# Fitting a nanobody to a Rosaceae lipid-transfer protein

This site on a non-specific lipid-transfer protein from Rosaceae poses a problem of mixed chemistry. Its largely helical surface sets methionines and other nonpolar residues beside glutamates and a glutamine, so a binder has to cover greasy patches without burying polar groups that lack a partner. All structures and binding effects described here come from computer modelling, with none measured in the laboratory.

Target sequence: MGPANGITCQEALMTLMPCEPYLVGSGPGSPAVPCCAGVQTLVSEATSPEIRRNLCECLKTAAAGMKIDPGRLTAIPEYCKVSVPVPLDPNVDCSNLCSQLRSS

Starting nanobody (VHH): QVQLQESGGGLVQAGGSLRLSCAASGRGFGDYLMGWYRQAPGKERELVATIGSYGMTVYADSVRGRFTIARDNAKNTVYLQMNSLNPEDTAVYYCNAFTKSAVTGRFYNYWGQGTQVTVSS

The two are predicted to dock like this:
Amino acid sequence: MGPANGITCQEALMTLMPCEPYLVGSGPGSPAVPCCAGVQTLVSEATSPEIRRNLCECLKTAAAGMKIDPGRLTAIPEYCKVSVPVPLDPNVDCSNLCSQLRSS
Amino acid sequence: QVQLQESGGGLVQAGGSLRLSCAASGRGFGDYLMGWYRQAPGKERELVATIGSYGMTVYADSVRGRFTIARDNAKNTVYLQMNSLNPEDTAVYYCNAFTKSAVTGRFYNYWGQGTQVTVSS
């Protein structure tokens, strides 16, 4: 039985898979529509601090496994017109998001 | 909708290497999030590694730096290169294909039958 913490890492990775070509710099110069839709979906489902911490750890691990362009990563909130509740930084400390979210 | 067959497991001495393969049949391989999971006796199945359509990978902390997942979309095959094996890596390793149905909106997992990896000290 999985934890009662909302969206799983598998689900998050599947939802954001359309963003991969943009993030690695080998695809289009801007996020595709499905990428932005996926980001909006994850933001809307990140409703508690626990869910946000779990997503943060999942996505940080995914970022470590790829050559992500940091400039493209940080451009996503502006391009997709979403307010992302966690820092888009591969080195973020997921265990201390409450102090981070204060500034957002 | 997809069938998965693992191969490459076996017995290996600690410090050794193995390469697992997972052949997929069916449609849509390139759209799946592919992965390897493992289950040791008395433990829950746990993530080892996943790989997205464009090469984004996730590794469990316990295997990072020692294991490498790769996929060959032309051959509908996923690989797990396992180096520096230790007895704690002993488990049945399962290939996984994960997708979301555009019709139902539901997520689906497809699993292979598993291949045994045993690391002796």

Residues are numbered sequentially along each chain, without an antibody numbering scheme. Every mutation is in the binder, and each variant is built on and compared with the current lead.

In the starting model, binder CDR2 lies across target L13, M17, E20, P21, T61, A62 and M66, while CDR3 covers target Q10, E11 and M14. Binder L33 in CDR1 touches target Q10 and L13, and binder Y37, N96 and N109 hydrogen-bond to that same glutamine.

## 1. K100R

K100R is expected to make little difference. The CDR3 lysine only grazes target M14, and arginine keeps the positive charge while brushing both M14 and T15. Neither side chain engages firmly in this setting, and the starting design remains the current lead.

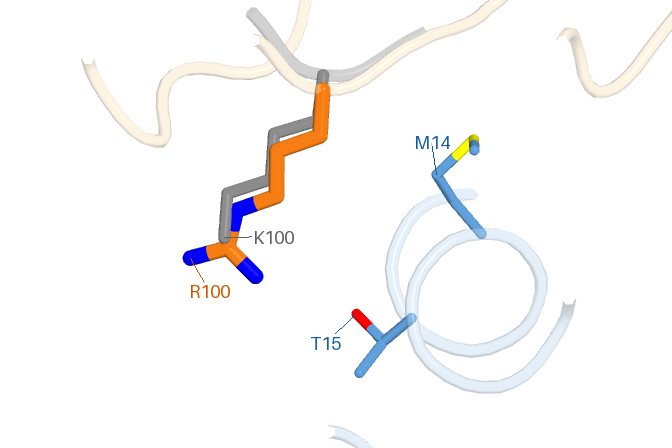
K100R beside target M14 and T15, with the old side chain in gray, the new one in orange and target residues in blue. These views use one predicted model apiece and draw its polar contacts as dashes; the discussion ignores those that don't recur across predictions.

## 2. D31E

The predicted effect of D31E is also neutral. This CDR1 position has only marginal contact with target M14 and M17, before and after. An extra methylene brings the carboxylate no new partner, and the mutation is dropped.

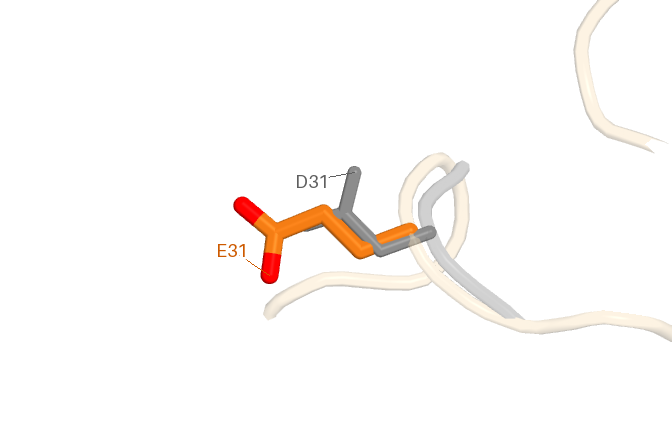
D31E, with no target residue close enough to be drawn.

## 3. M56F/V58H

Together, M56F/V58H are predicted to stabilize the complex. In CDR2, phenylalanine keeps the methionine's packing against target E20 and M66, though it gives up the A62 contact and a backbone hydrogen bond to E20. Histidine retains the valine's contacts with target L13 and A62, reaches C9, and hydrogen-bonds to T61, which a valine side chain cannot do. Elsewhere, binder L33 gains target M14 and binder S53 forms a backbone hydrogen bond to E20.

A rigid nonpolar ring by the methionine and a polar ring by the threonine plausibly suit this patch, but their contributions cannot be separated. Both enter the current lead.

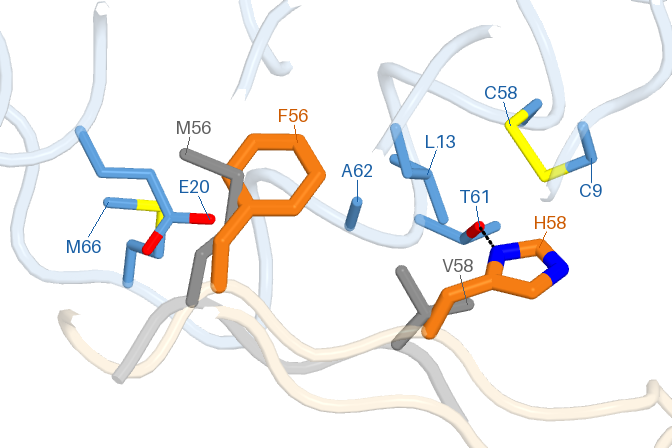
M56F/V58H among target C9, L13, E20, T61, A62 and M66.

## 4. L33N/K100H

L33N/K100H is expected to hurt badly, and the model cannot place this variant reliably. In the current lead, binder L33 rests against target Q10, L13, M14 and M17, whereas K100 hardly reaches M14. A polar amide in that mostly nonpolar setting is the likelier problem, although the histidine may contribute. Neither mutation is kept.

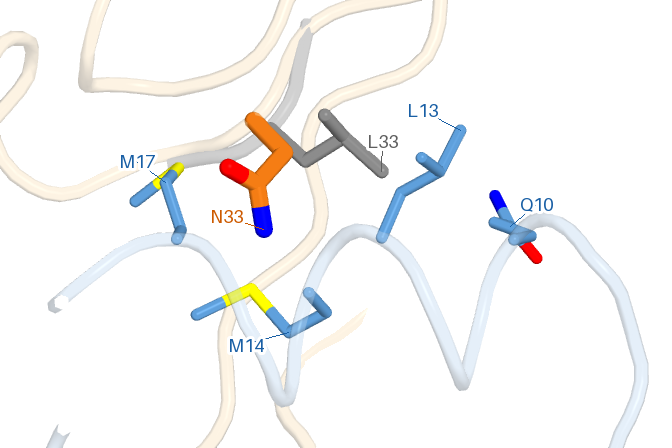
L33N with target Q10, L13, M14 and M17, the variant laid onto the earlier design's pose.

## 5. H58W/F107V

Strong destabilization is predicted for H58W/F107V. Tryptophan still touches target C9 but loses L13, A62 and the hydrogen bond to T61, perhaps because it is too bulky to sit as histidine does. In CDR3, the phenylalanine covers target E11 and M14, while the short valine makes no lasting contact. Binder F56 gains a backbone hydrogen bond to target E20, but binder S53 leaves M17. Either mutation could account for the loss, and the current lead stands.

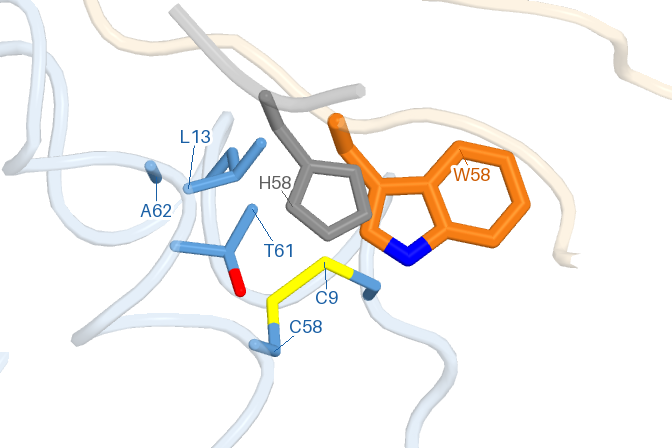
H58W near target C9, L13, T61 and A62.

## 6. G55L/F56W

The CDR2 pair G55L/F56W is predicted to destabilize the complex severely. Position 55 keeps its backbone hydrogen bond to target E20. Tryptophan even extends the phenylalanine's footprint to target L16 and A62 and adds a backbone hydrogen bond to E20.

However, binder L33 loses target L13 and M14, and binder S53 loses M17. The larger ring may shift the nanobody, or leucine may strain a turn that favors glycine. Richer contacts at one position can come at the expense of others, and the pair is set aside.

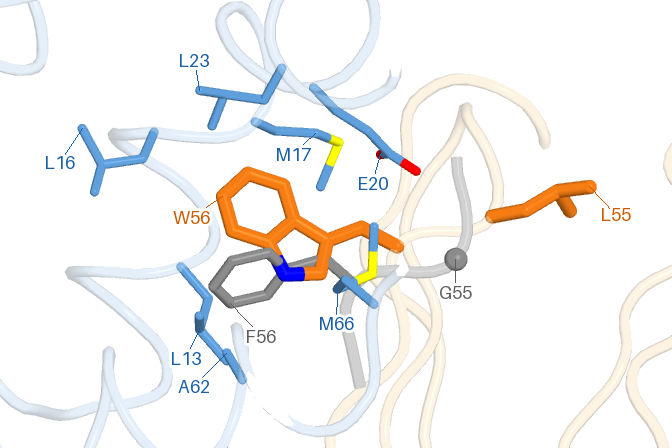
G55L/F56W with target L13, L16, M17, E20, A62 and M66.

## 7. Y32R/L33V

Y32R/L33V is expected to hurt considerably, leaving no dependable model of the complex. Binder Y32 only skims target M17, while L33 spans Q10, L13, M14 and M17. Valine is nonpolar but may be too short to fill that space, and arginine removes a ring that could support CDR1. The variant is discarded with the cause unresolved.

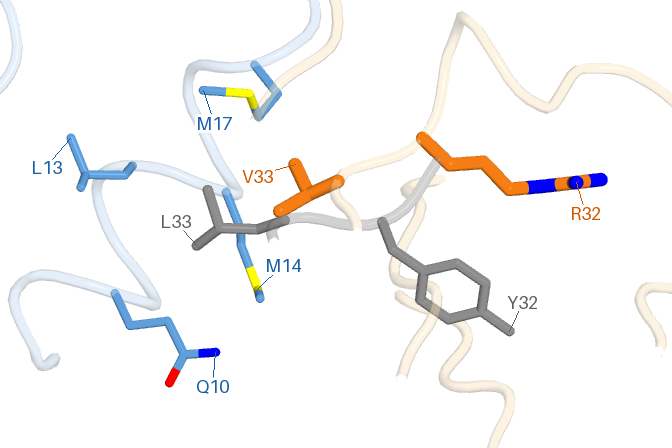
Y32R/L33V beside target Q10, L13, M14 and M17.

## 8. G52S/K100R

G52S/K100R is expected to help. Glycine at CDR2 position 52 has little contact with target M17 or E20, but serine sits against M17 and hydrogen-bonds to E20. Arginine again merely brushes target M14 and T15. Binder Y54 gains target V24, while binder L33 loses M14 and S53 loses its M17 packing and its backbone bond to E20.

Since K100R alone is neutral in the starting design, serine is the more probable source of the gain, offering a compact hydroxyl to the glutamate. It is not tested alone, however, and both mutations are carried forward.

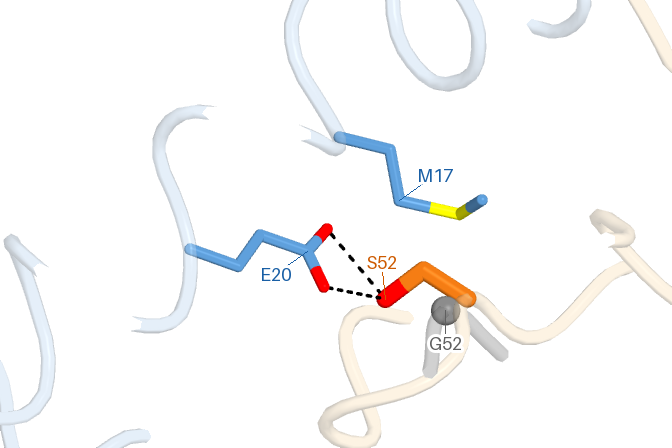
G52S next to target M17 and E20.

## 9. L33I/S53D

A large loss of stability is predicted for L33I/S53D, and its binding pose is uncertain. In the current lead, binder L33 contacts target Q10 and L13, and S53 lies at the fringe of M17 and E20. Isoleucine branches closer to the backbone than leucine and may fit poorly, while aspartate would bring a negative charge near the glutamate. Neither is adopted.

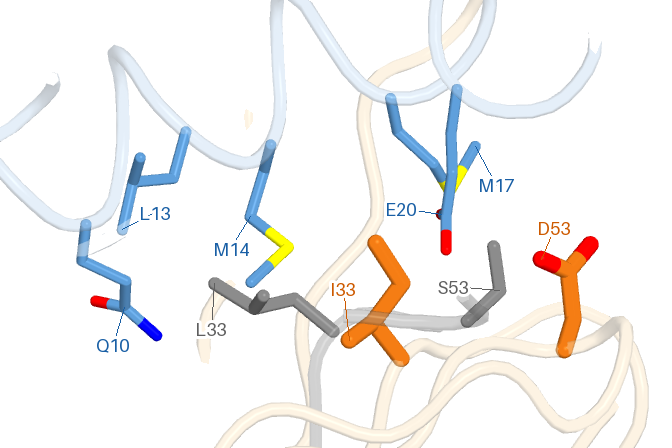
L33I/S53D with target Q10, L13, M14, M17 and E20.

## 10. F98L

On its own, F98L is predicted to stabilize the complex. This CDR3 position touches target Q10, E11 and M14 with either side chain, so the differences appear around it. Binder L33 regains target M14, binder S53 regains M17, and binder R100 forms a salt bridge with target E45, although F107 loses M14.

The smaller leucine may let the surfaces settle together while keeping the helix covered. The variant becomes the current lead.

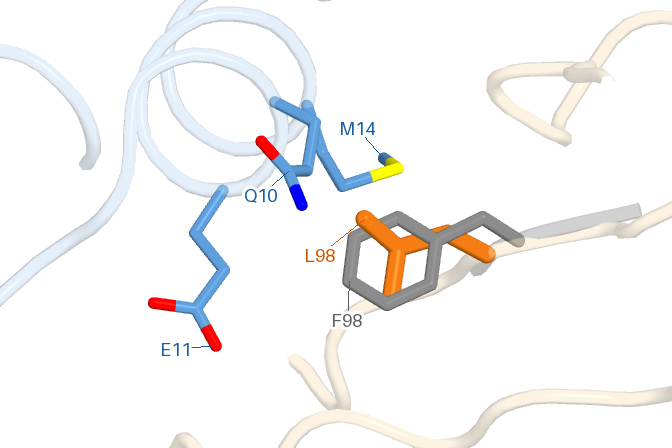
F98L against target Q10, E11 and M14.

## 11. S53K/T99F

S53K/T99F is expected to hurt substantially. Lysine touches target M17 as serine does, with no salt bridge to nearby E20, and CDR3 position 99 stays peripheral to M14. Binder L33 and Y54 gain M17, but Y54 loses target V24 and its backbone hydrogen bond to E20, and binder F56 loses A63. The added bulk seems to unseat CDR2, and the current lead is unchanged.

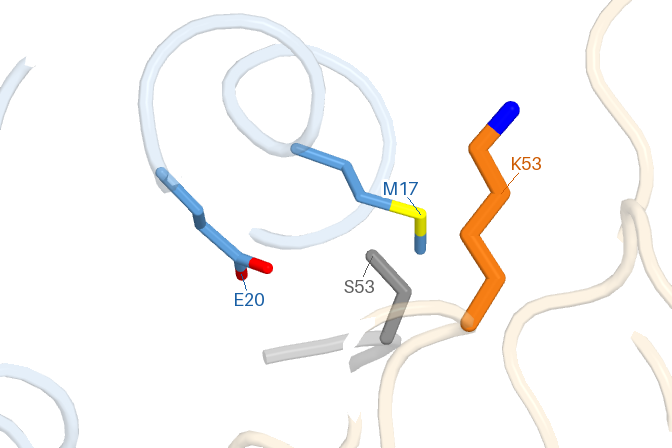
S53K near target M17 and E20.

## 12. Y32W/S53N

With Y32W/S53N, the complex is predicted to be far less stable. Tryptophan trades the tyrosine's faint contact with target M17 for a faint one with M14, and asparagine holds M17 more loosely than serine does. Despite some new packing on these methionines elsewhere, binder Y54 and F56 suffer the same losses as in the previous variant. That recurrence suggests position 53 needs to stay small, though neither variant isolates it. Both mutations are left behind.

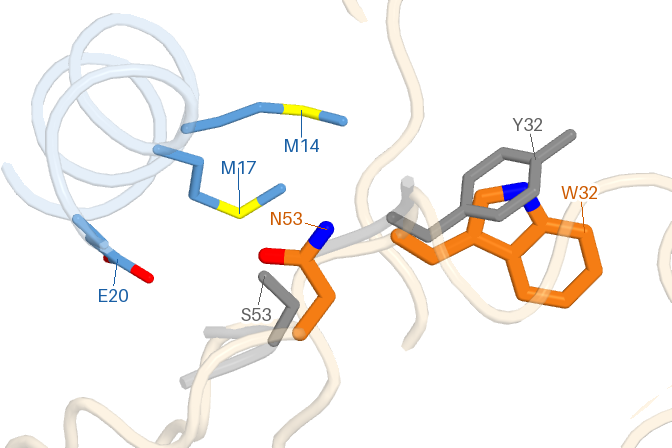
Y32W/S53N alongside target M14, M17 and E20.

## 13. Y32H

Y32H is expected to hurt, though less severely, and is not kept. Both rings only graze target M17, while binder L47 and F107 gain contact with target Q10 and M14, respectively. These contacts do not explain the result. Tyrosine may help shape CDR1 from within the nanobody.

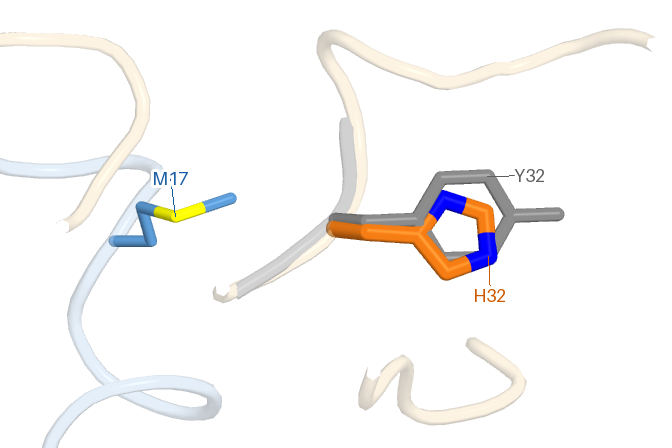
Y32H beside target M17.

## 14. S52H/F107R

S52H/F107R is predicted to destabilize the complex sharply, and no trustworthy pose emerges. Histidine may crowd the place where serine meets target M17 and E20. Arginine replaces a ring resting on target E11, and although the charges look complementary, nothing shows that they pair. The current lead keeps both of its residues.

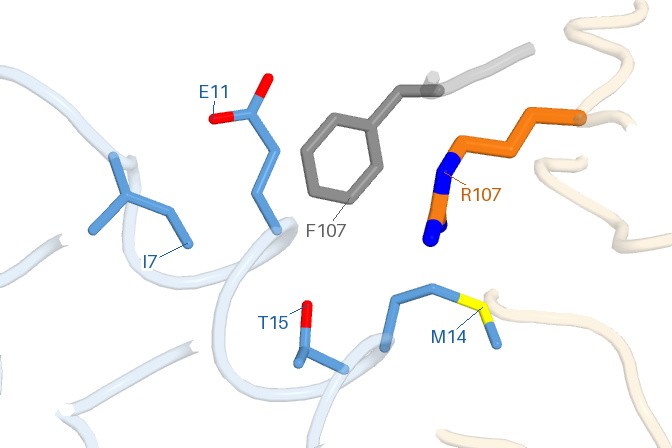
F107R with target I7, E11, M14 and T15, the variant laid onto the earlier design's pose.

## 15. S52N

Even alone, S52N is expected to hurt greatly. Asparagine preserves both the contact with target M17 and the hydrogen bond to E20, but its neighbors shift. Binder S53 loses M17, and binder Y54 moves onto M17 while losing its packing and backbone bond with E20. Binder H58 gains target L13 and T61, evidently without compensating. Position 52 appears to need small size as well as a hydrogen-bond donor, so serine stays.

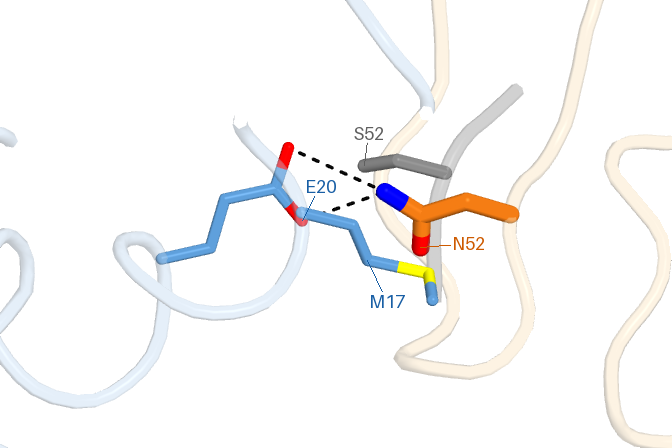
S52N at target M17 and E20.

## 16. H58S

The prediction for H58S is marked destabilization. In the current lead, histidine's only steady packing partner is target C9, and serine makes no persistent contact. With the tryptophan variant in mind, a medium-sized ring seems to fit best here, and histidine is retained.

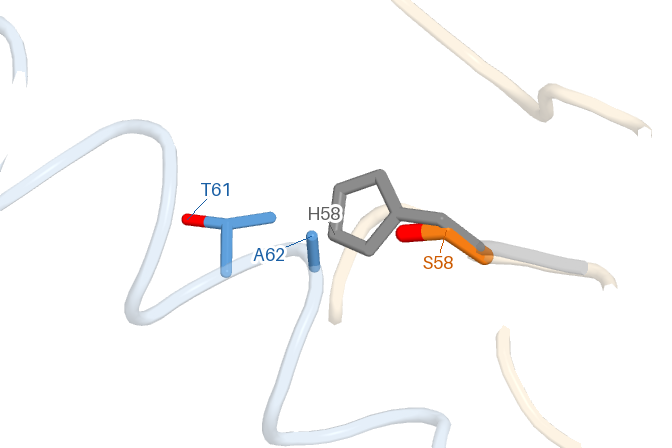
H58S near target T61 and A62, with the old binder laid onto the new pose.

## What this target wants from a binder

The best design overall is variant 10, carrying G52S/M56F/V58H/F98L/K100R. It is predicted to form a much more stable complex than the starting nanobody, and its interface is modelled with confidence.

Final sequence: QVQLQESGGGLVQAGGSLRLSCAASGRGFGDYLMGWYRQAPGKERELVATISSYGFTHYADSVRGRFTIARDNAKNTVYLQMNSLNPEDTAVYYCNALTRSAVTGRFYNYWGQGTQVTVSS

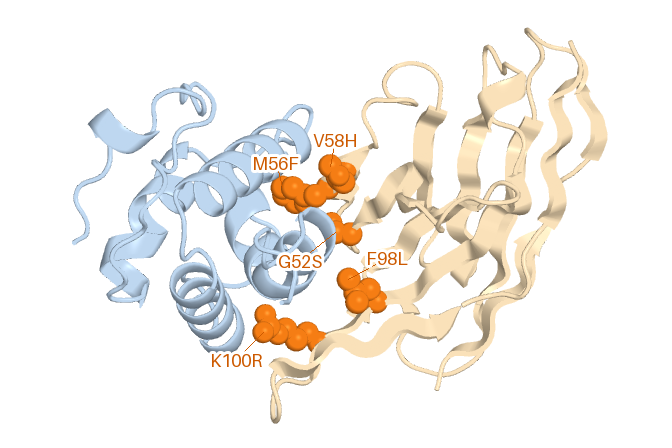
The final complex, with the target in pale blue, the binder in pale orange and the side chains that differ from the start as orange spheres.

The predictions favor a closely fitted CDR2. Small serines at binder positions 52 and 53 lie against target M17, with S52 hydrogen-bonding to E20. Binder Y54 covers target E20, P21 and V24 and bonds to E20 through the backbone. A phenylalanine at 56 spreads over target E20, V24, A62, A63, M66 and I68, and a histidine at 58 reaches C9.

Around target Q10 and M14, the models favor leucines at binder positions 33 and 98, with framework Y37 hydrogen-bonding to Q10. Binder F107 covers target E11. Binder R100 hydrogen-bonds to target T15 and pairs with E45, though arginine shows no benefit when tried alone in the starting design.

On the single-mutation evidence, the predictions argue against enlarging S52, shrinking H58 or swapping Y32 for histidine. Paired mutations add less certain warnings against replacing L33, S53 or F107 and against tryptophan at 56 or 58. Overall, they favor side chains just large enough to reach their partners while leaving their neighbors seated.